The target is a DUF309 domain-containing protein from a Marinimicrobia bacterium.

Target sequence: MTKEEKLFNKGIIAFNNRQFYDAHEFWEDLWLNYKLEDAKFVQGLIQLAVSYFHFFNKNLNGARSMMKKCLTKFEPYQRVRGVDVISLKTQIIRVQNYFNEIEDTSIIEDSYIIILKVIHE

Starting nanobody, numbered sequentially rather than by an antibody scheme: QVQLQESGGGLVQPGGSLRLSCAASGSIAFYYAAGWYRQAPGKQREPVAISYRRRPDTYAEPVKGRFTISRDNAQNKVYLQMNSLKPEDTAVYYCWLGDLPLEDESWGQGTQVTVSS

Predicted structure:
């Protein structure tokens, strides 16, 4: 497994364990240090992680801003690195609507916390 | 959309020192760059000192050796230690955060520094 693939996978694992700061660090290292054909997709993942980090640190405005930005980054993609981006975009829109409807960050149902599925077939 | 608030400005004699503080409303640990800009009357805003993650800090030539930037990610603060102040350092000083992957930047409202005898 290449260093690039390792960074991507570490980010996925961290994100799915709700370690959003660590996910952002792994994907930022990937984004800054490698010439990526899918740089916008990785940038979207960084922004998605930071959106949740803001949410869980009681910064609802930051969470809203980053969720909006990450959706834009995913627009040109359908499937990247084994991720179904069409499905991911649908999930992000659902979370975005939720973030825009609430007034604070005190409670969130687990169904609004995205789990990234990586399937190679 | 981290909000930034500066403090520590004021009136000081030439040769004096000030320490500027910038408090952030949220985590600054994500931001690749954090720093200070200044704007003197009738001039454009200019960078003074920028702290980078994983790269050397940068300083404007007129302040090298006199000013020191630091950042405290745990307390979400950015500092500027200003020593050996000169009348030409008189300006409004602005705290700033920036990050390329987040496409985000934030500015403080500014704090006045006046160096006069």
């Amino acid at each position: 497994m290449t260093k690039e693939e390792k960074l991507f996978n570490k980010g996925i694992i961290a994100f799915n364990n709700r370690q959003f700061y660590d996910a952002h660090e792994f994907w930022e290292d990937l984004w800054l240090n490698y010439k990526l054909e899918d740089a916008k997709f990785v940038q979207g993942l960084i922004q998605l992680a930071v959106s949740y980090f803001h949410f869980f640190n009681k910064n609802l405005n930051g969470a809203r801003s980053m969720m909006k930005k990450c959706l834009t980054k995913f627009e040109p993609y359908q499937r990247v690195r084994g991720v179904d981006v069409i499905s991911l975009k649908t999930q992000i829109i659902r979370v975005q609507n939720y973030f825009n409807e609430i007034e604070d960050t005190s409670i969130i149902e687990d169904s609004y916390i995205i789990i990234l599925k990586v399937i190679h077939e | 959309q981290v909000q930034l608030q500066e403090s520590g400005g004021g009136l000081v004699q030439p040769g004096g020192s000030l320490r500027l503080s910038c408090a952030a409303s949220g985590s600054i640990a994500f931001y690749y760059a954090a720093g200070w800009y200044r704007q003197a009357p009738g001039k454009q805003r200019e960078p003074v000192a920028i702290s980078y993650r994983r790269r050397p800090d940068t300083y404007a030539e007129p302040v090298k050796g006199r000013f020191t930037i630091s950042r405290d990610n745990a307390q979400n603060k950015v500092y500027l230690q200003m020593n050996s102040l000169k009348p030409e350092d008189t300006a409004v000083y602005y705290c700033w955060l920036g990050d390329l992957p987040l496409e985000d930047e934030s500015w403080g409202q500014g704090t006045q520094v006046t160096v006069s005898s």

Nothing here is measured in a laboratory: the structures are predicted, and each effect is judged by a computed interface score.

## Round 1: position 103

The binder mutation p.Glu103Gln, in CDR3, is predicted to weaken binding. Glu103 forms a salt bridge with target Lys73 and a backbone hydrogen bond to target Lys69, whereas the variant cannot be placed reliably on the target. Glutamine is similar in size but neutral, so the lost charge is the likely cause. The starting design remains the running best.

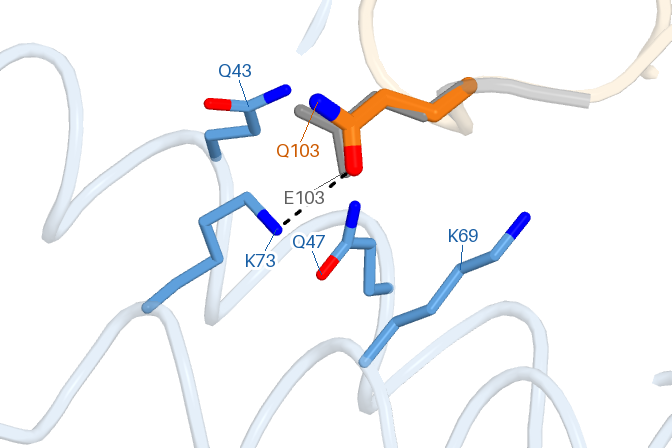
The site of p.Glu103Gln, with the old side chain gray, the new one orange, and target Gln43, Gln47, Lys69 and Lys73 blue. Each close-up shows one of several predicted models, with close polar atoms joined by dashes; the description keeps to bonds found in a majority of the models.

## Round 2: positions 30, 53 and 100

Together, p.Phe30Tyr in CDR1, p.Arg53His in CDR2 and p.Leu100Tyr in CDR3 are inferior by the score and are dropped. In the running best, Phe30 lies against target Tyr21, His24, Val50 and Phe53, Arg53 pairs with target Glu25 and Glu28, and Leu100 touches target Trp31. The variant has no dependable binding geometry. A mostly neutral histidine would replace those salt bridges poorly, but either tyrosine could also be responsible.

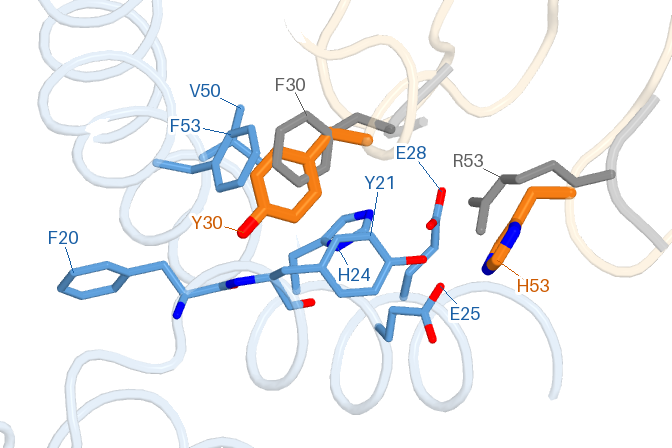
Mutations p.Phe30Tyr and p.Arg53His with target Phe20, Tyr21, His24, Glu25, Glu28, Val50 and Phe53.

## Round 3: position 101

The CDR3 mutation p.Pro101Ala is predicted to strengthen binding and joins the running best. Alanine gives up proline's contact with target Glu28 but still rests against Trp31 and Ile46 and keeps the backbone hydrogen bonds to Gln43 and Gln47. New hydrogen bonds link binder Arg53 to target His24 and binder Glu103 to target Gln47. Removing the rigid ring may let the loop settle more favorably.

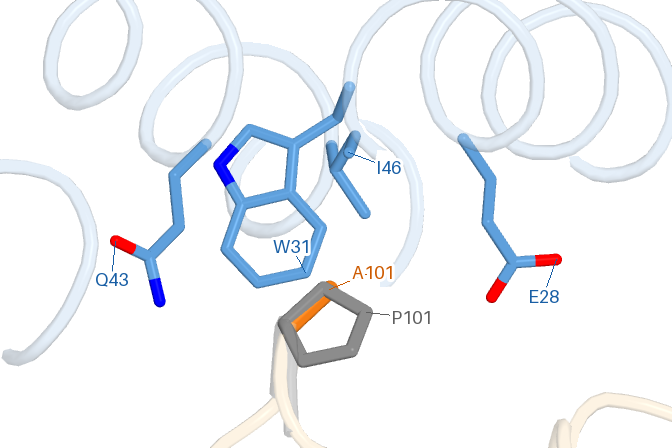
Mutation p.Pro101Ala with target Glu28, Trp31, Gln43 and Ile46.

## Round 4: positions 30 and 104

With p.Phe30Leu and p.Asp104Glu, the design is far superior by the score, and both are carried forward. Phe30, by now touching target Tyr21, His24, Phe53 and His54, gives way to a leucine seated on the hydrophobic pair Val50 and Phe53. In CDR3, Asp104 has no lasting partner, but glutamate, one methylene longer, reaches target Met66 and forms a salt bridge with Lys69. Either mutation, or both, could supply the gain.

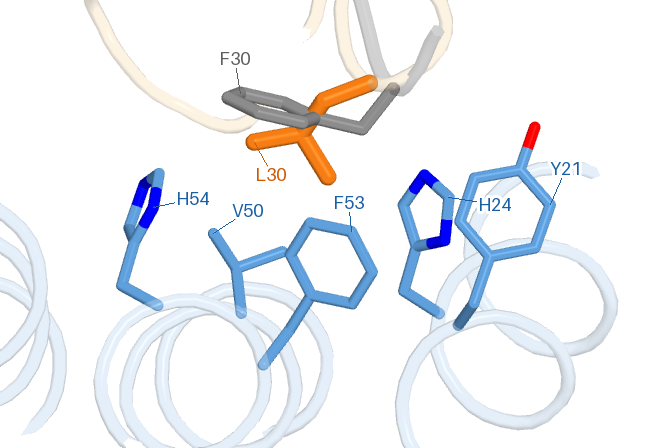
Mutation p.Phe30Leu with target Tyr21, His24, Val50, Phe53 and His54.

## Round 5: positions 32 and 54

The pair p.Tyr32Leu in CDR1 and p.Arg54Gly in CDR2 is predicted to weaken binding, so the running best stands. Binder Tyr32 touches target Glu28 and Leu32, and its smaller replacement retains only the latter. Glycine removes the salt bridge from binder Arg54 to target Asp29. Both mutations reduce contact with an acidic stretch of the target, and their effects cannot be separated.

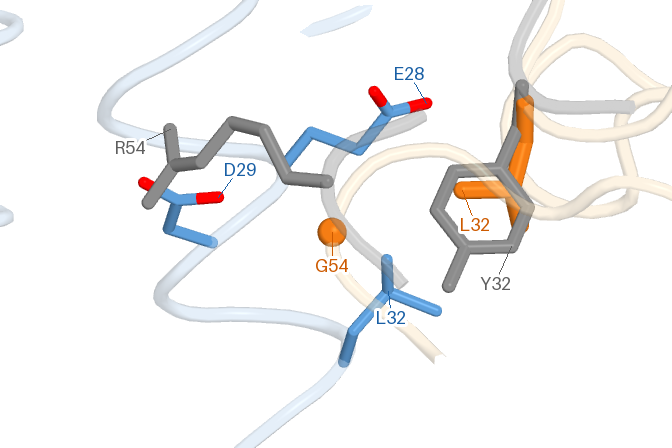
Mutations p.Tyr32Leu and p.Arg54Gly with target Glu28, Asp29 and Leu32.

## Round 6: positions 100 and 102

Combining p.Leu100Ile and p.Leu102Tyr in CDR3 gives a variant far inferior by the score, and neither is kept. Beforehand, Leu100 meets target Trp31, while Leu102 sits against target Val50 and Met66 with its backbone bonded to Lys69. Afterward, the binder's placement is too uncertain to read contacts. Branching near the backbone at 100 or a bulky polar ring at 102 may disturb the loop's fit.

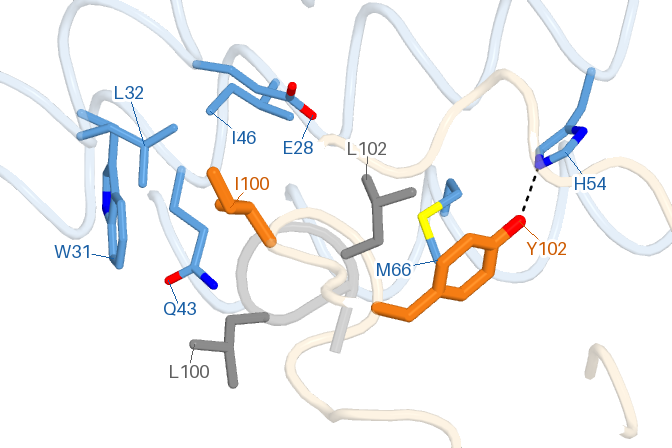
Mutations p.Leu100Ile and p.Leu102Tyr with target residues including Trp31, Gln43, Ile46 and Met66.

## Round 7: positions 30 and 100

Mutations p.Leu30Met and p.Leu100Ala are predicted to weaken binding and are set aside. Methionine keeps the contacts with target Val50 and Phe53 and adds Tyr21 and His24. At 100, where leucine leans on target Trp31, alanine only grazes Trp31 and Gln43. The cost could lie in methionine's flexibility or in the altered CDR3 fit, but broader contact at 30 evidently does not ensure a gain.

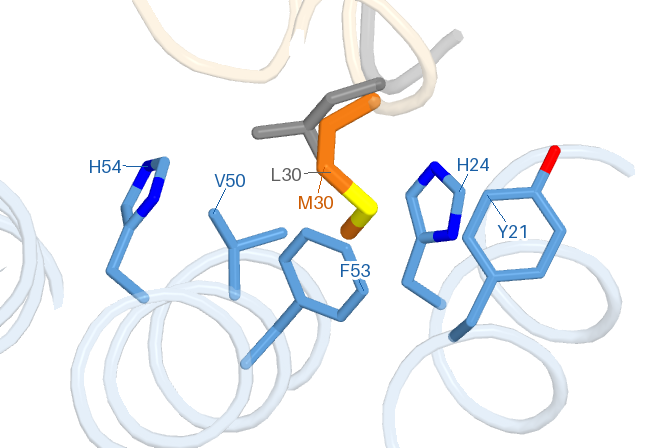
Mutation p.Leu30Met with target Tyr21, His24, Val50, Phe53 and His54.

## Round 8: positions 29, 98 and 100

The combination of p.Ala29Ile, p.Gly98Asn and p.Leu100Gly is superior by the score and becomes the running best. In CDR1, Ile29 keeps alanine's contact with target Tyr21, though not its backbone hydrogen bond. In CDR3, position 98 makes no persistent target contact before or after, and Gly100 trades packing against target Trp31 for a backbone hydrogen bond to Gln43. Binder Glu104 loses its salt bridge with target Lys69. More nonpolar surface at 29 or a reshaped CDR3 may outweigh the losses, but no mutation is isolated.

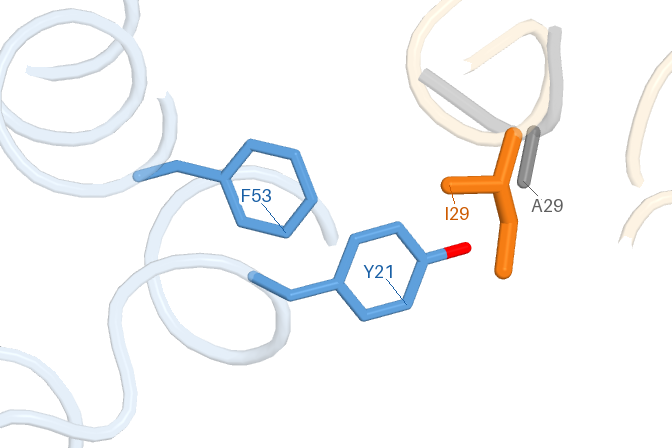
Mutation p.Ala29Ile with target Tyr21 and Phe53.

## Round 9: positions 32, 101 and 104

Introducing p.Tyr32Lys, p.Ala101Gln and p.Glu104Lys is predicted to weaken binding greatly, and all are discarded. In the running best, Tyr32 touches target Leu32, Ala101 fits against target Trp31 and Ile46, and Glu104 meets target Met66. No trustworthy complex emerges for the variant. Glutamine may be too large for alanine's space, and Lys104 may be repelled by target Lys69, although neither idea is tested alone.

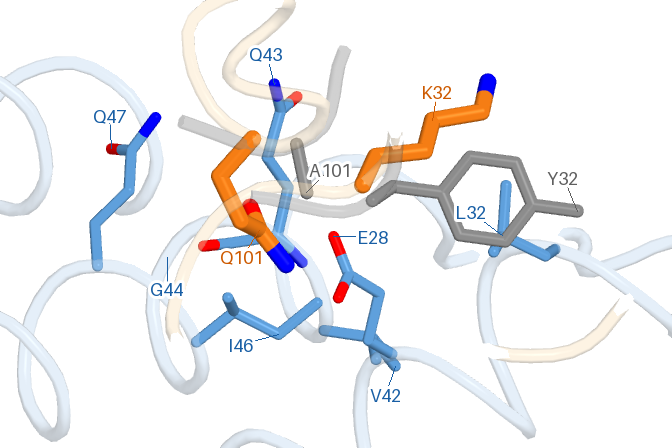
Mutations p.Ala101Gln and p.Tyr32Lys, laid onto the earlier design's pose, with target residues including Glu28, Leu32, Gln43, Ile46 and Gln47.

## Round 10: positions 53 and 55

The CDR2 mutations p.Arg53Lys and p.Arg55Ala leave the score essentially unchanged and are not adopted. Lysine preserves the salt bridges to target Glu25 and Glu28, suggesting that either positive side chain can serve at 53. Alanine loses the hydrogen bond from Arg55 to target Asn33, while binder Glu104 regains its salt bridge with target Lys69. These changes may be minor or may cancel.

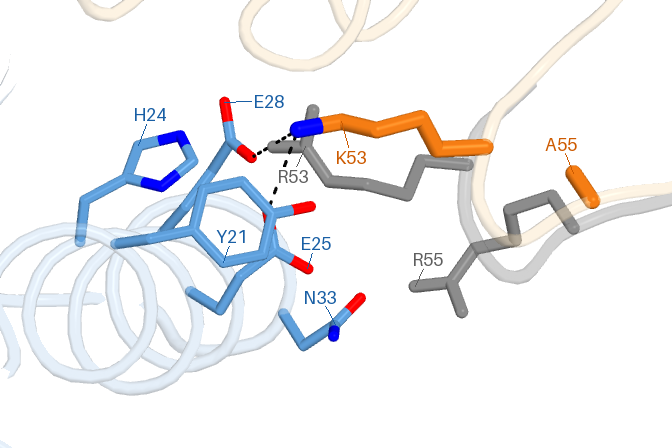
Mutations p.Arg53Lys and p.Arg55Ala with target Tyr21, His24, Glu25, Glu28 and Asn33.

## Round 11: position 102

On its own, p.Leu102Tyr is far inferior by the score, so leucine stays. Tyrosine retains the contacts with target Val50, Met66 and Lys69, reaches Ile46 and His24, and hydrogen bonds to the latter. However, binder Leu30 exchanges target Val50 for Tyr21, and binder Glu103 loses its hydrogen bond to target Gln47. The larger ring appears to gain contacts at its neighbors' expense, and it may also account for round 6.

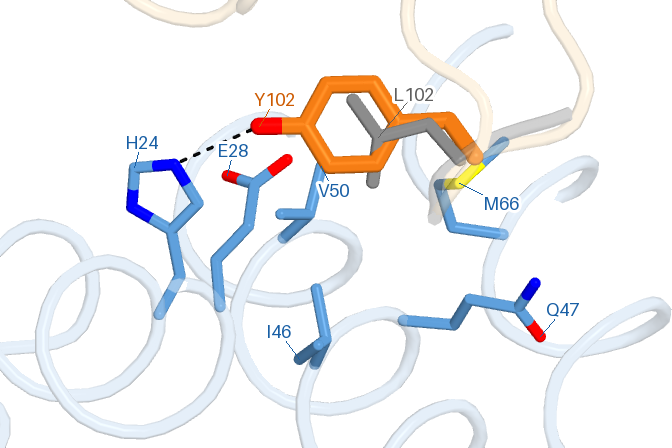
Mutation p.Leu102Tyr with target His24, Glu28, Ile46, Gln47, Val50 and Met66.

## Round 12: positions 29 and 102

Pairing p.Ile29Val with p.Leu102Phe is predicted to weaken binding, and the running best holds. Val29 still touches target Tyr21, and Phe102 keeps leucine's contacts with target Val50, Met66 and Lys69. Binder Leu30 gains packing and a backbone hydrogen bond with target His24, but the bond from binder Glu103 to target Gln47 disappears again. That recurrence hints that the aromatic ring is a problem even without a hydroxyl, though valine may contribute.

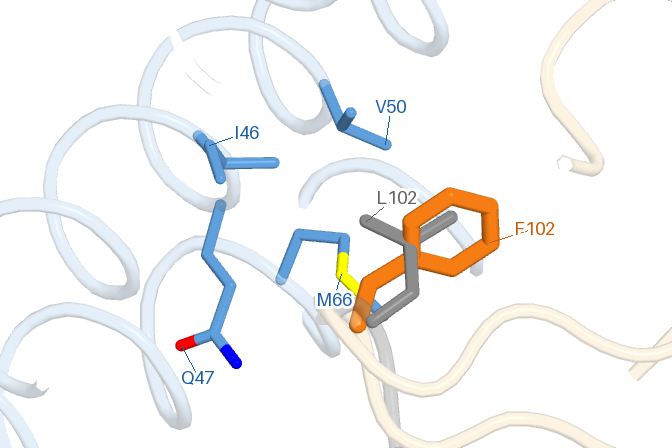
Mutation p.Leu102Phe with target Ile46, Gln47, Val50 and Met66.

## Round 13: position 30

The mutation p.Leu30Ile makes no appreciable difference to predicted binding, and the running best keeps leucine. Isoleucine covers target Val50 and Phe53 as leucine does, and also touches Tyr21 and His24. This patch seems to accept either branched aliphatic side chain, with no evident benefit from the added contacts.

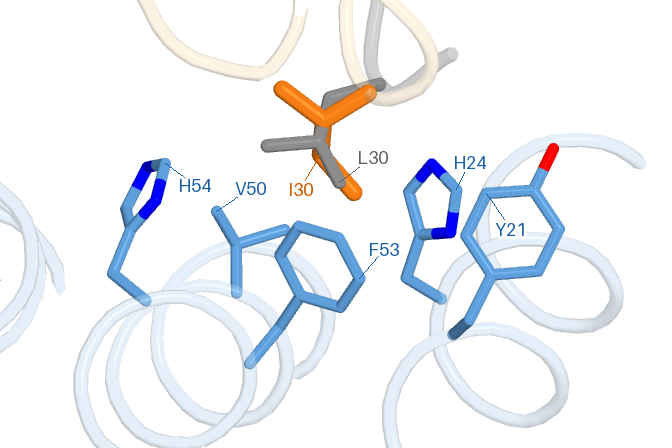
Mutation p.Leu30Ile with target Tyr21, His24, Val50, Phe53 and His54.

## Round 14: position 27

In CDR1, p.Ser27Leu is predicted to weaken binding sharply and is rejected. Serine lies against target Phe53, whereas leucine merely brushes Asn59. Binder Gly26 gains a backbone hydrogen bond to target Asn59, and binder Ile28 meets target Phe53 and Asn57. Meanwhile, binder Ile29 leaves target Tyr21, and binder Leu30 leaves target Val50 and Phe53. The larger residue seems to shift CDR1 away from its hydrophobic anchoring points.

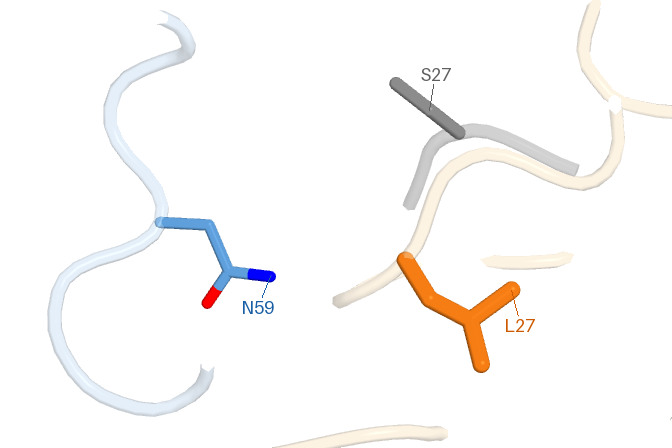
Mutation p.Ser27Leu with target Asn59, the old binder laid onto the new pose.

## Round 15: position 103

By the score, p.Glu103Tyr is far inferior, and glutamate is retained. Glu103 hydrogen bonds to target Gln47, bonds through its backbone to Lys69 and forms a salt bridge with Lys73. With tyrosine, the prediction finds no convincing arrangement of the two proteins. As with glutamine in round 1, a neutral replacement fares poorly, which supports a need for negative charge beside these lysines.

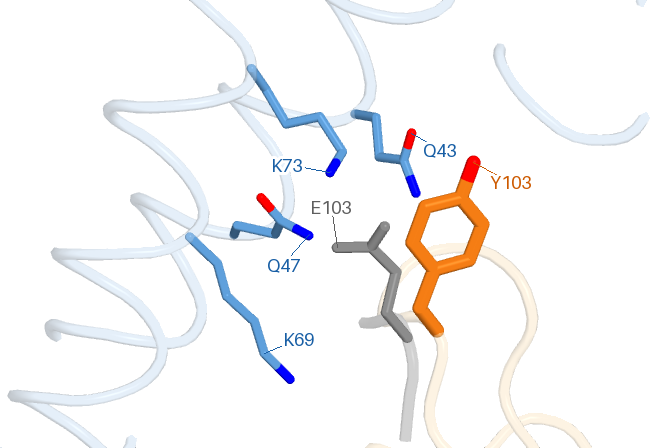
Mutation p.Glu103Tyr with target Gln43, Gln47, Lys69 and Lys73.

## Round 16: positions 27 and 102

Together, p.Ser27Glu and p.Leu102Ile are predicted to weaken binding greatly and are not carried forward. Glu27 gives up serine's contact with target Phe53 to touch and hydrogen bond with Asn59, while Ile102 keeps leucine's partners. Binder Leu30 adds target Tyr21 and His24, and binder Arg54 adds target Asp29, but binder Arg55 and Glu104 lose target Asn33 and Met66, respectively. The resemblance to round 14 points toward position 27, without clearing isoleucine.

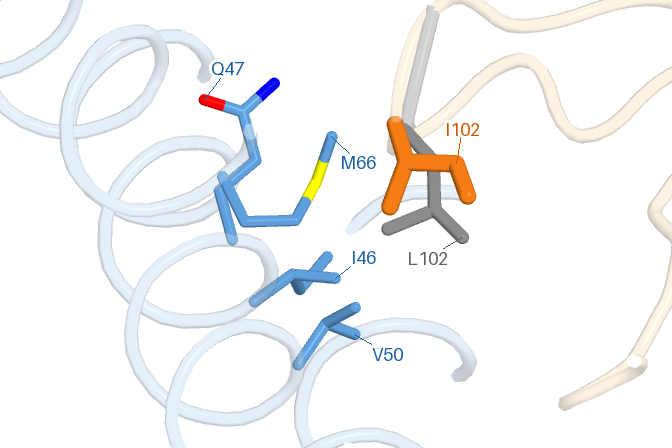
Mutation p.Leu102Ile with target Ile46, Gln47, Val50 and Met66.

## Round 17: positions 54 and 100

A variant with p.Arg54Gly and p.Gly100Lys scores about level with the running best and does not replace it. Position 54 loses its salt bridge, here with target Glu25. Lys100 exchanges glycine's backbone hydrogen bond to target Gln43 for contact with Trp31, plausibly through its aliphatic stem. Either both positions are tolerant in this setting, or a gain offsets a loss.

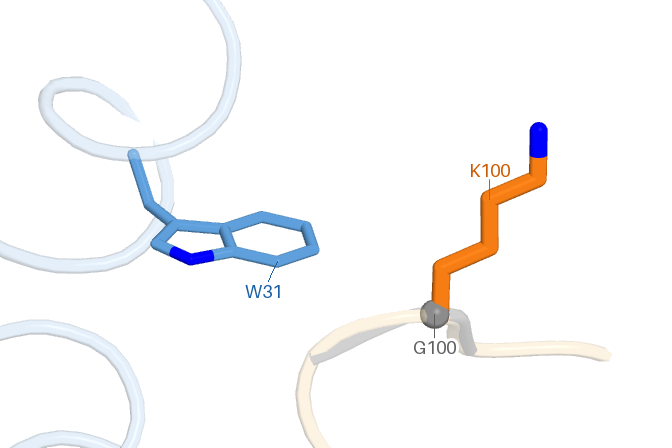
Mutation p.Gly100Lys with target Trp31.

## Round 18: positions 29 and 102

The combination of p.Ile29Leu and p.Leu102Phe is far inferior by the score and is dropped. Leu29 maintains contact with target Tyr21, and Phe102 adds target His24 and Ile46 to leucine's partners. Binder Leu30 gains a backbone hydrogen bond to target His24, while binder Glu103 again loses target Gln47. This variant differs from that of round 12 only at 29, so leucine seems less suitable there than valine when Phe102 is present, although the shared Tyr21 contact does not explain why.

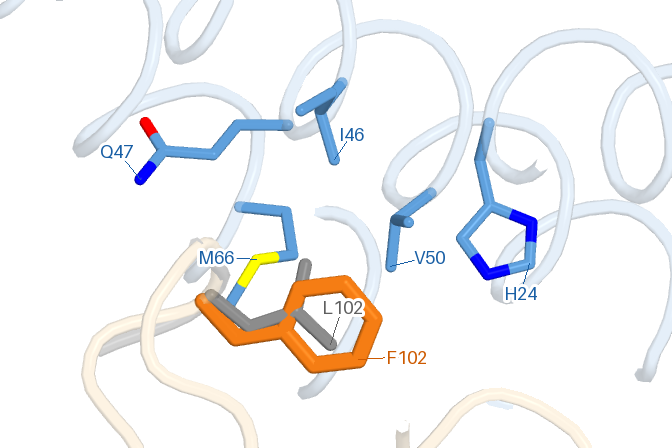
Mutation p.Leu102Phe with target His24, Ile46, Gln47, Val50 and Met66.

## What the predictions favor

The overall best is the design from round 8, carrying p.Ala29Ile, p.Phe30Leu, p.Gly98Asn, p.Leu100Gly, p.Pro101Ala and p.Asp104Glu. It is far superior to the start by the score, and its interface is predicted with confidence.

Final sequence: QVQLQESGGGLVQPGGSLRLSCAASGSIILYYAAGWYRQAPGKQREPVAISYRRRPDTYAEPVKGRFTISRDNAQNKVYLQMNSLKPEDTAVYYCWLNDGALEEESWGQGTQVTVSS

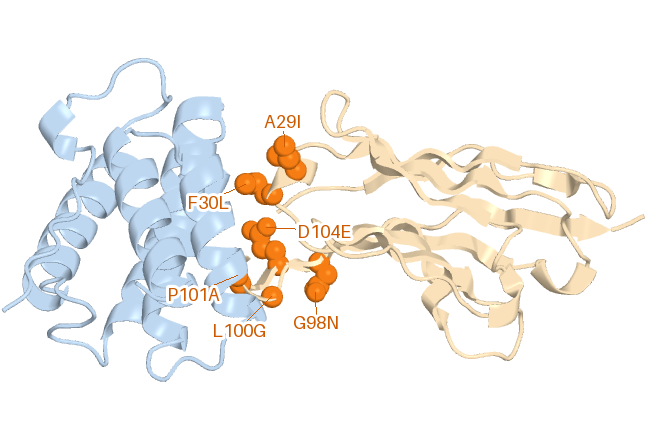
The whole final complex, with the target pale blue, the binder pale orange and side chains that differ from the start as orange spheres.

The predictions favor an interface built around binder positions 101 to 103. A small alanine at 101 fits against target Trp31 and Ile46 while its backbone bonds to Gln43 and Gln47. Leucine at 102 covers target Val50 and Met66, and glutamate at 103 engages target Gln47, Lys69 and Lys73. Glycine at 100 and glutamate at 104 accompany gains, but only in combination with other mutations.

In CDR1, the favored pattern is a small serine at 27, isoleucine at 29 against target Tyr21, leucine or isoleucine at 30 against target Val50 and Phe53, and tyrosine retained at 32. In CDR2, arginine or lysine at 53 complements target Glu25 and Glu28, while binder positions 54 and 55 appear less demanding.

The predictions argue against neutralizing 103, placing an aromatic ring at 102 or enlarging 27. On this target, a side chain that makes extra contacts is often a poor trade when it disrupts those of its neighbors.